Designing a minibinder against a YbjN domain-containing protein

This site asks a binder to cover a partly hydrophobic stretch of strands while accommodating the aspartates, glutamate and arginines around it. The target is a YbjN domain-containing protein from Paracoccaceae, and the binder is a 63-residue helical miniprotein. All structures and binding effects described here are computed, and none is measured.

Target sequence: MTAFAKILTLSTLALAPAASGAQTLLDASDPEAIAAIARGYGAVEVTSDAVGDPMLRGRMDGTQYLVLFYGCENGRNCTNIQFRAAWVNTGAVTQNTIQAWNNDNRFGKATLDAENDPVIQWDVNLFGGVSRANLDDTFDWWRVVLDGFTDHLE

Starting binder: MSEIKKILREAKILLENGKIEEAKKIMVEKLGLSPDATEDDMQYVIGEKLIDEVILEKGQEEQ

This is the structural model for those sequences.
Amino acid sequence: MTAFAKILTLSTLALAPAASGAQTLLDASDPEAIAAIARGYGAVEVTSDAVGDPMLRGRMDGTQYLVLFYGCENGRNCTNIQFRAAWVNTGAVTQNTIQAWNNDNRFGKATLDAENDPVIQWDVNLFGGVSRANLDDTFDWWRVVLDGFTDHLE
Amino acid sequence: MSEIKKILREAKILLENGKIEEAKKIMVEKLGLSPDATEDDMQYVIGEKLIDEVILEKGQEEQ
């Protein structure tokens, strides 16, 4: 009785659970779930705004930002978020600076506020839920926007 | 312009001009910054105080 031993080292591969989040959808009704994603990019505090809607205070690559929650019912069951950041203008940033950003970039609406300080806003609709991978990629794009606009203002 | 934003602008202008000790003096006296703060600490505090102002402005606009 002679048989070739078949050595199958199957590394099972560990399936990285690459499950793209197809099993679970995330939306703006769960600020802590949103914050958990944001914490992959830096420190995050979960708090509330003056009218009781959820809000995150975050930091990415040294730049501080907010995640504002919209479409809420008494501070709950929110449907949308807005990323927001602002900078102090020492006089170098003009309307032309803002226009150039908006012409050349797909994400992040730039404005000058009433005190002439630059602001970036990006509204993201979460109604109906998104995968974890989608939301993580959204936060990675926000990091790109923050870094890019910070460089643009230099 | 809010008084806080004026202080932040003055401090940031001084930092951009390399006048770090003058900027620190203002931030220590008017914002309560530690005298031992580094320049990185100063930049962080400028950003933090500006975000506080943005939050206040948002609350007023929604009323």

The binder's helix 1 meets the target around Val88, Thr90 and the acidic cluster of Asp113, Glu115 and Asp117, while helix 3 lies across the strands. Each mutant changes binder residues in the template, the best design so far, and is compared with it.

Mutant 1. Glutamate 62, in the binder's tail near the like charges of target Asp49 and Asp53, changes to glutamine. Predicted binding is about the same, so the template stays. Gln62 touches target Val51, and the repulsion it removes seems to cost little.

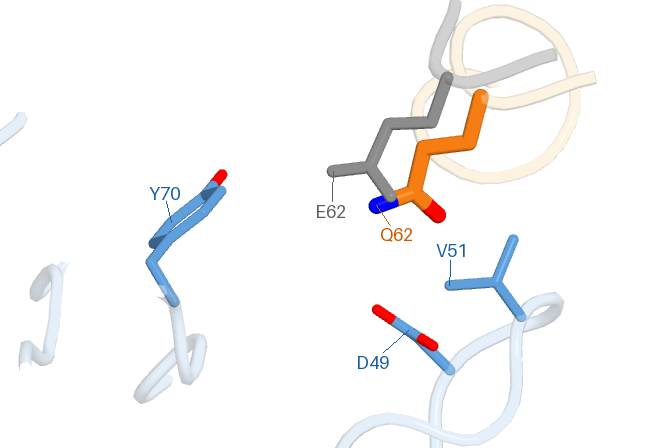
Glutamate 62 to glutamine near target Asp49, Val51 and Tyr70, with the old side chain gray, the new one orange and target residues blue. Only one of the repeated predictions is pictured each time, with dashes for its possible hydrogen bonds; the discussion ignores those that don't recur across predictions.

Mutant 2. The changes are isoleucine 13 to arginine, tyrosine 44 to leucine and isoleucine 51 to alanine. The old residues contact target Thr90, Arg59 and Gln64, and Gln64 and Leu66, respectively. The predicted effect is strongly negative. Arg13 still reaches Thr90 and Leu44 still reaches Arg59, but Ala51 only grazes the target. Lost hydrophobic packing is a plausible cause, though no change is isolated.

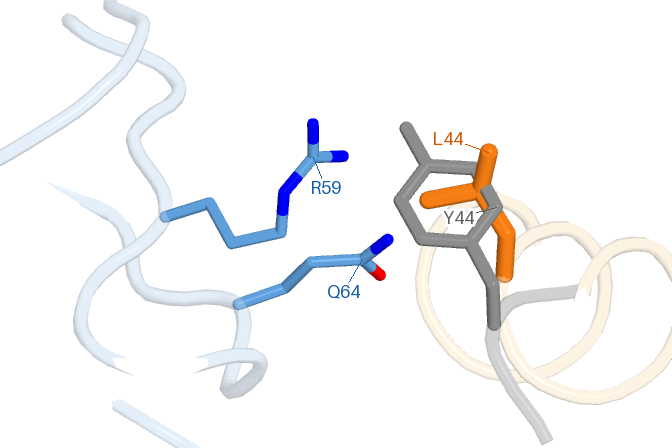
Tyrosine 44 to leucine beside target Arg59 and Gln64.

Mutant 3. In helix 3, isoleucine 51 changes to methionine and glycine 59 to alanine. The first rests against target Gln64 and Leu66, and the second skims Ala50. The mutant is predicted to bind better and becomes the template. Met51 keeps Leu66 and extends to Ala85 and Ala86, while Ala59 adds no contact. Longer reach may help, as may alanine's greater helix propensity.

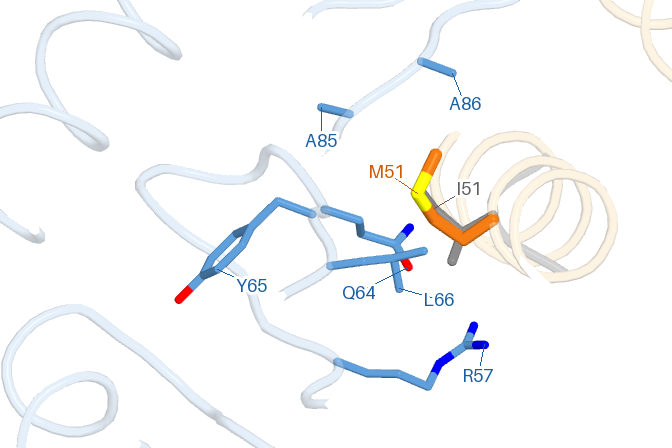
Isoleucine 51 to methionine among target Gln64, Leu66, Ala85 and Ala86.

Mutant 4. This combines lysine 5 to leucine, isoleucine 13 to tyrosine and glutamate 61 to arginine. Lys5 forms salt bridges with the target's acidic cluster, Ile13 touches Thr90, and Glu61 grazes Arg84. It is predicted to bind far worse. No reliable pose emerges, so removing the charge that pairs with the cluster is only a suspected cause.

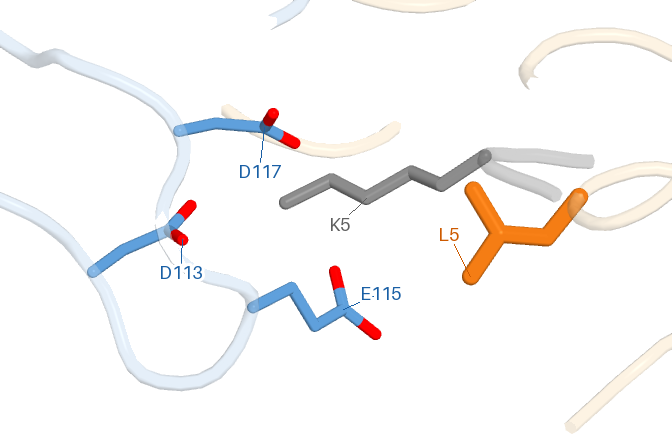
Lysine 5 to leucine by target Asp113, Glu115 and Asp117, with the mutant laid onto the earlier pose.

Mutant 5. Lysine 12, which contacts target Val88 and Thr90 and hydrogen-bonds to the Val88 backbone, changes to arginine. Glutamate 62, near target Asp49 and Asp53, changes to phenylalanine. The predicted effect is negative. Arg12 retains only Thr90, and Phe62 finds no lasting partner. The lost hydrogen bond may matter despite the conserved charge.

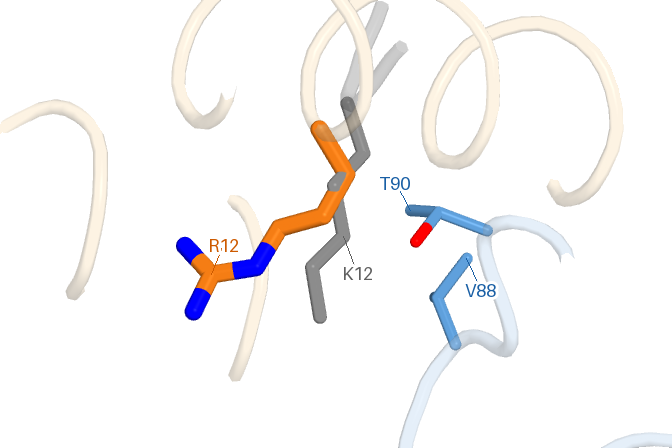
Lysine 12 to arginine beside target Val88 and Thr90.

Mutant 6. The changes are glutamate 48 to phenylalanine, leucine 50 to phenylalanine and glutamate 61 to methionine. Leu50 sits on target Ala86, Trp87 and Val88, while the glutamates brush Arg57 and Gln64, and Arg84, respectively. This design is predicted to bind much worse. Both rings add contacts, but binder Arg9 and Lys12 lose hydrogen bonds to the target backbone, and Met51 leaves target Ala86. The added bulk may unsettle its neighbors.

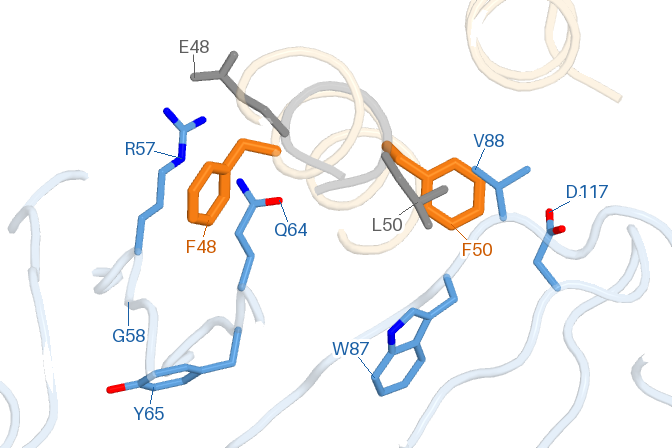
Leucine 50 and glutamate 48 to phenylalanine, near target Arg57, Gln64, Trp87 and Val88.

Mutant 7. In helix 1, arginine 9 changes to leucine and isoleucine 13 to serine. Arg9 touches target Val88, bonds to the backbones of Asn89 and Glu115, and pairs with Asp117; Ile13 rests on Thr90. The predicted effect is large and negative, and the model cannot place the binder with confidence. Leucine can make none of arginine's polar bonds, though the smaller Ser13 may also contribute.

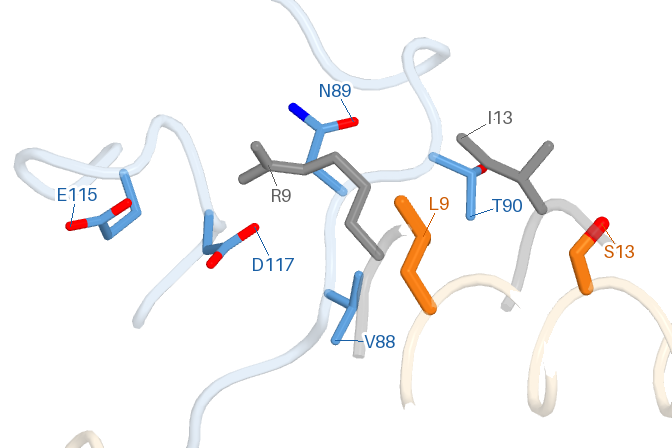
Arginine 9 to leucine and isoleucine 13 to serine, near target Val88, Asn89, Thr90, Glu115 and Asp117.

Mutant 8. Here the changes are glutamate 48 to alanine, aspartate 52 to glutamate and valine 54 to leucine. Glu48 lightly touches target Arg57 and Gln64, Asp52 pairs with Arg57, and Val54 meets Leu66 and Arg84. The predicted effect is neutral, and the template stays. Leu54 adds contact with Ala85 and Ala86, and Ala48 makes a backbone hydrogen bond to Arg57, but Glu52 loses the salt bridge. Gains and losses may cancel.

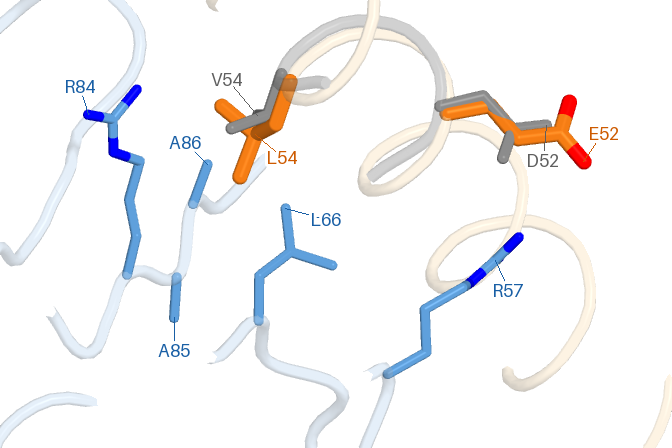
Valine 54 to leucine and aspartate 52 to glutamate, by target Arg57, Leu66, Arg84, Ala85 and Ala86.

Mutant 9. This carries leucine 8 to glutamine, isoleucine 13 to valine and methionine 51 to arginine. The old residues cover target Val88, Thr90, and the patch of Leu66, Ala85 and Ala86, respectively. It is predicted to bind far worse, with no dependable pose. A charge on that nonpolar patch is likely unfavorable, but the other changes also remove hydrophobic surface.

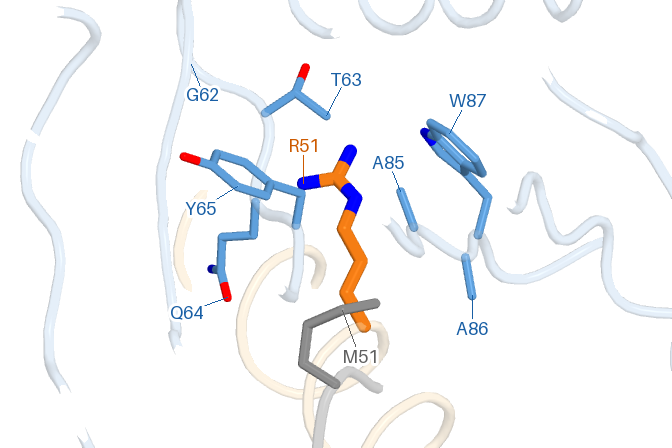
Methionine 51 to arginine near target Gln64, Tyr65, Ala85 and Ala86.

Mutant 10. Glutamine 63, the last binder residue, has no stable target contact and changes to methionine. Predicted binding is essentially unchanged. Met63 also stays free, and the change is not kept.

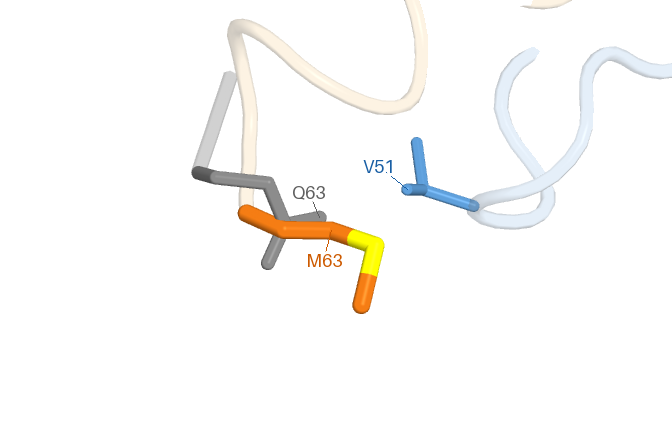
Glutamine 63 to methionine, with target Val51.

Mutant 11. Glutamate 62 to glutamine returns on the current template, where Glu62 still lies near target Asp49 and Asp53. The predicted effect is again neutral, so the template stands. Gln62 only brushes target Tyr70, suggesting a loosely held tail.

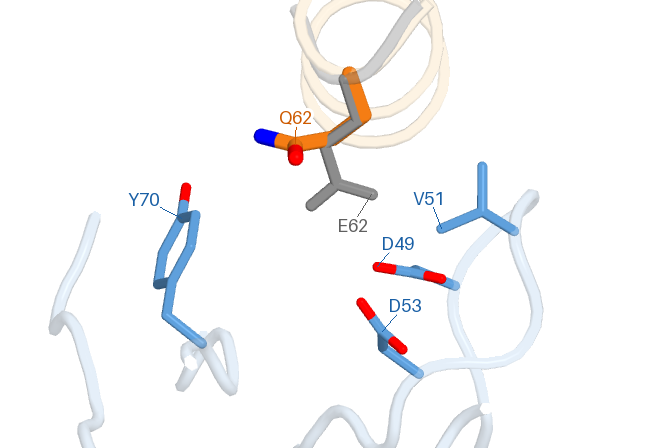
Glutamate 62 to glutamine near target Asp49, Val51, Asp53 and Tyr70.

Mutant 12. Leucine 50, on target Ala86, Trp87 and Val88, changes to tyrosine, and glutamate 61, grazing Arg84, changes to tryptophan. The predicted effect is strongly negative. Tyr50 adds hydrogen bonds to target Asp113 and Asp117, but binder Ser2 loses its backbone bond to Glu115, and Trp61 has no lasting contact. A ring may crowd position 50, although both aromatic mutants there also replace Glu61.

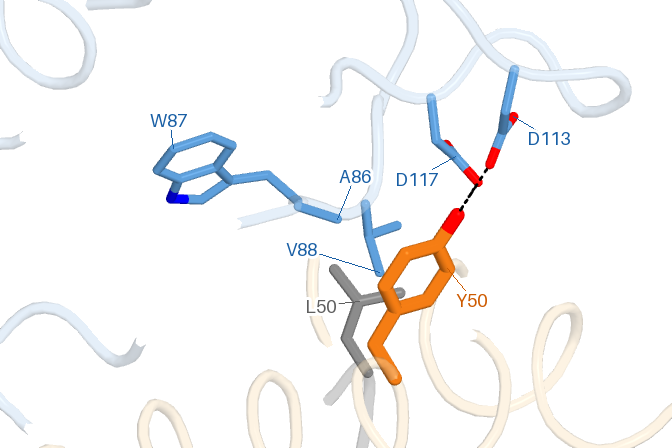
Leucine 50 to tyrosine among target Ala86, Trp87, Val88, Asp113 and Asp117.

Mutant 13. The changes are lysine 12 to leucine, glycine 47 to leucine and aspartate 52 to glutamine. Lys12 bonds to the target's Val88 backbone, Gly47 skims Gln64, and Asp52 pairs with Arg57. The mutant is predicted to bind much worse. Both of those bonds disappear, Leu47 presses against target Gln64, Tyr65, Leu66, Ala85 and Ala86, and the pose shifts, taking binder Ile13 and Glu16 off Thr90. Leu47 may act as a wedge.

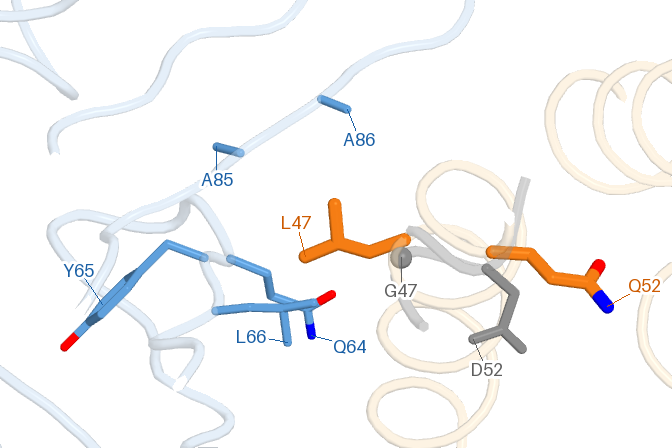
Glycine 47 to leucine and aspartate 52 to glutamine near target Gln64, Tyr65, Leu66, Ala85 and Ala86, with the old binder laid onto the new pose.

Mutant 14. Methionine 51, against target Leu66, Ala85 and Ala86, changes to glutamine. The predicted effect is negative. Gln51 keeps Leu66 and hydrogen-bonds to the Ala86 backbone, but loses its packing against the alanines. Because the side chains are similar in length, this lone change suggests that the patch prefers a nonpolar one.

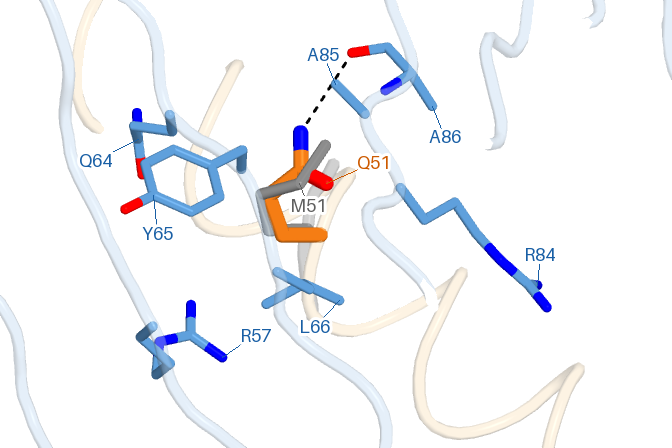
Methionine 51 to glutamine by target Leu66, Ala85 and Ala86.

Mutant 15. Leucine 50, against target Ala86, Trp87 and Val88, changes to methionine. The predicted effect is positive, and this becomes the template. Met50 keeps those contacts and reaches target Asp117, while binder Met51 adds Tyr65. The rings also reached Asp117, so a flexible fit is a likelier explanation than that contact.

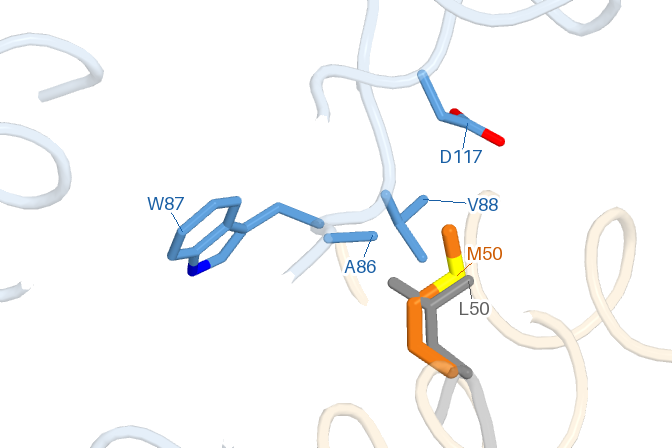
Leucine 50 to methionine by target Ala86, Trp87, Val88 and Asp117.

Mutant 16. The changes are alanine 11 to valine in helix 1, and serine 34 to proline and glutamate 62 to lysine in loops. None of these positions holds a stable target contact in this template. The mutant is predicted to bind better, and all three changes carry forward. The new residues also stay off the target, and Met50 loses Asp117, so contacts do not explain the gain. A steadier fold or more favorable overall charge might.

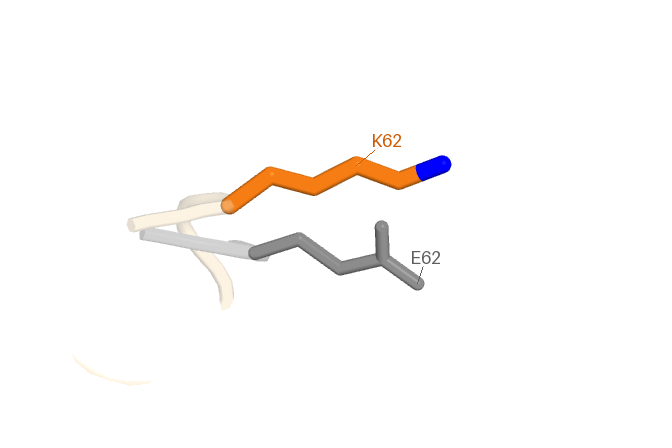
Glutamate 62 to lysine, with no target residue close enough to draw.

Mutant 17. Tyrosine 44, which lies against target Arg59 and Gln64, changes to glutamate. Predicted binding stays about level, and the template is retained. Glu44 keeps the backbone hydrogen bond to Gln64, and both it and binder Glu48 form salt bridges with Arg59. Charge pairing apparently substitutes for ring packing.

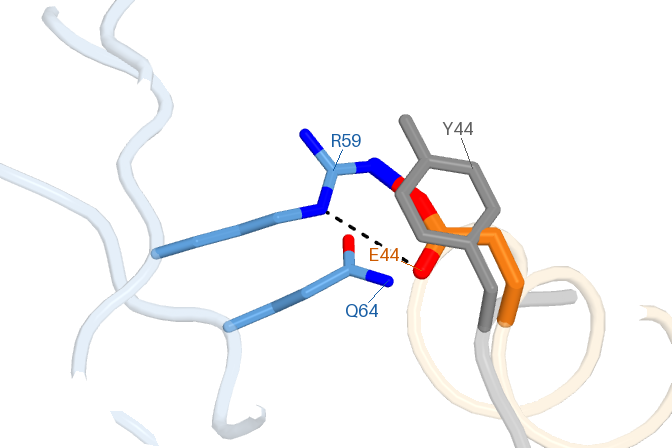
Tyrosine 44 to glutamate beside target Arg59 and Gln64.

Mutant 18. This combines lysine 5 to arginine, glutamate 48 to leucine and glutamate 61 to aspartate. Lys5 pairs with the target's acidic cluster, Glu48 makes a backbone bond to Arg57, and Glu61 now bonds to Tyr70 and pairs with Arg84. It is predicted to bind worse. Leu48 keeps its bond, but Arg5 loses the Glu115 salt bridge and the shorter Asp61 only grazes Arg84. Binder Lys58 also loses target Asp53. These losses may outweigh a new pairing of binder Lys62 with target Asp49.

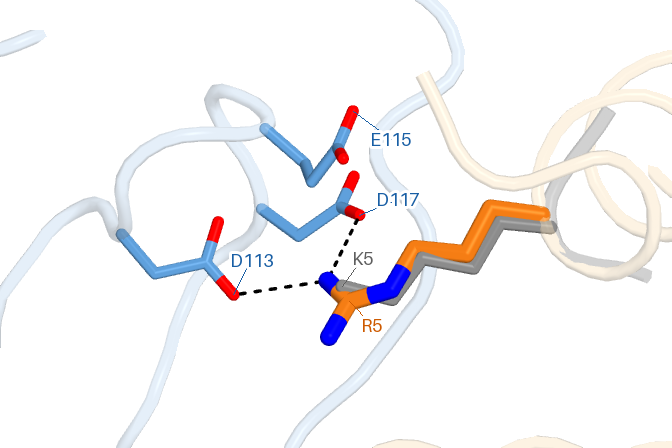
Lysine 5 to arginine by target Asp113, Glu115 and Asp117.

The best design is mutant 16, which has a confidently modelled interface and is predicted to bind far better than the start. It carries Val11, Pro34, Met50, Met51, Ala59 and Lys62.

Final binder: MSEIKKILREVKILLENGKIEEAKKIMVEKLGLPPDATEDDMQYVIGEKMMDEVILEKAQEKQ

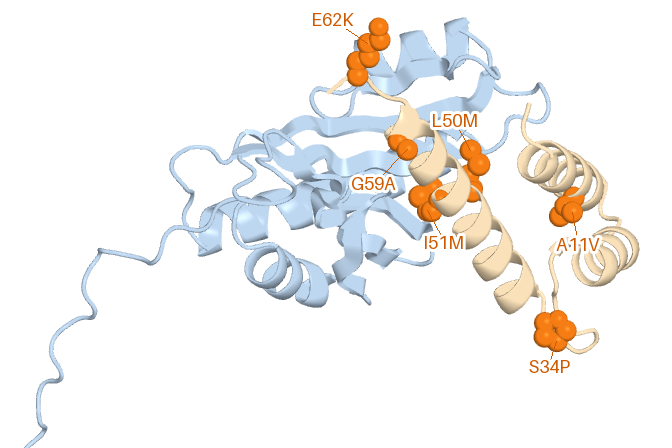
The final complex, with the target pale blue, the binder pale orange and side chains that differ from the start as orange spheres.

The predictions favor flexible, nonpolar side chains at binder positions 50 and 51, with methionines covering target Leu66 and the stretch from Ala85 to Val88. Around them, they favor keeping Lys5 and Arg9 against the target's acidic cluster, Lys12 bonded to the Val88 backbone, and Leu8 and Ile13 on Val88 and Thr90. Binder Lys58 pairs with target Asp49 and Asp53, and Glu61 with Arg84. Position 44 accepts tyrosine or glutamate, and the last two residues appear tolerant.

The predictions disfavor a polar side chain at position 51, rings at 50, bulk at 47 and the loss of helix 1's positive charges. Only the first of these rests on an isolated change; the others come from combined changes and are less certain.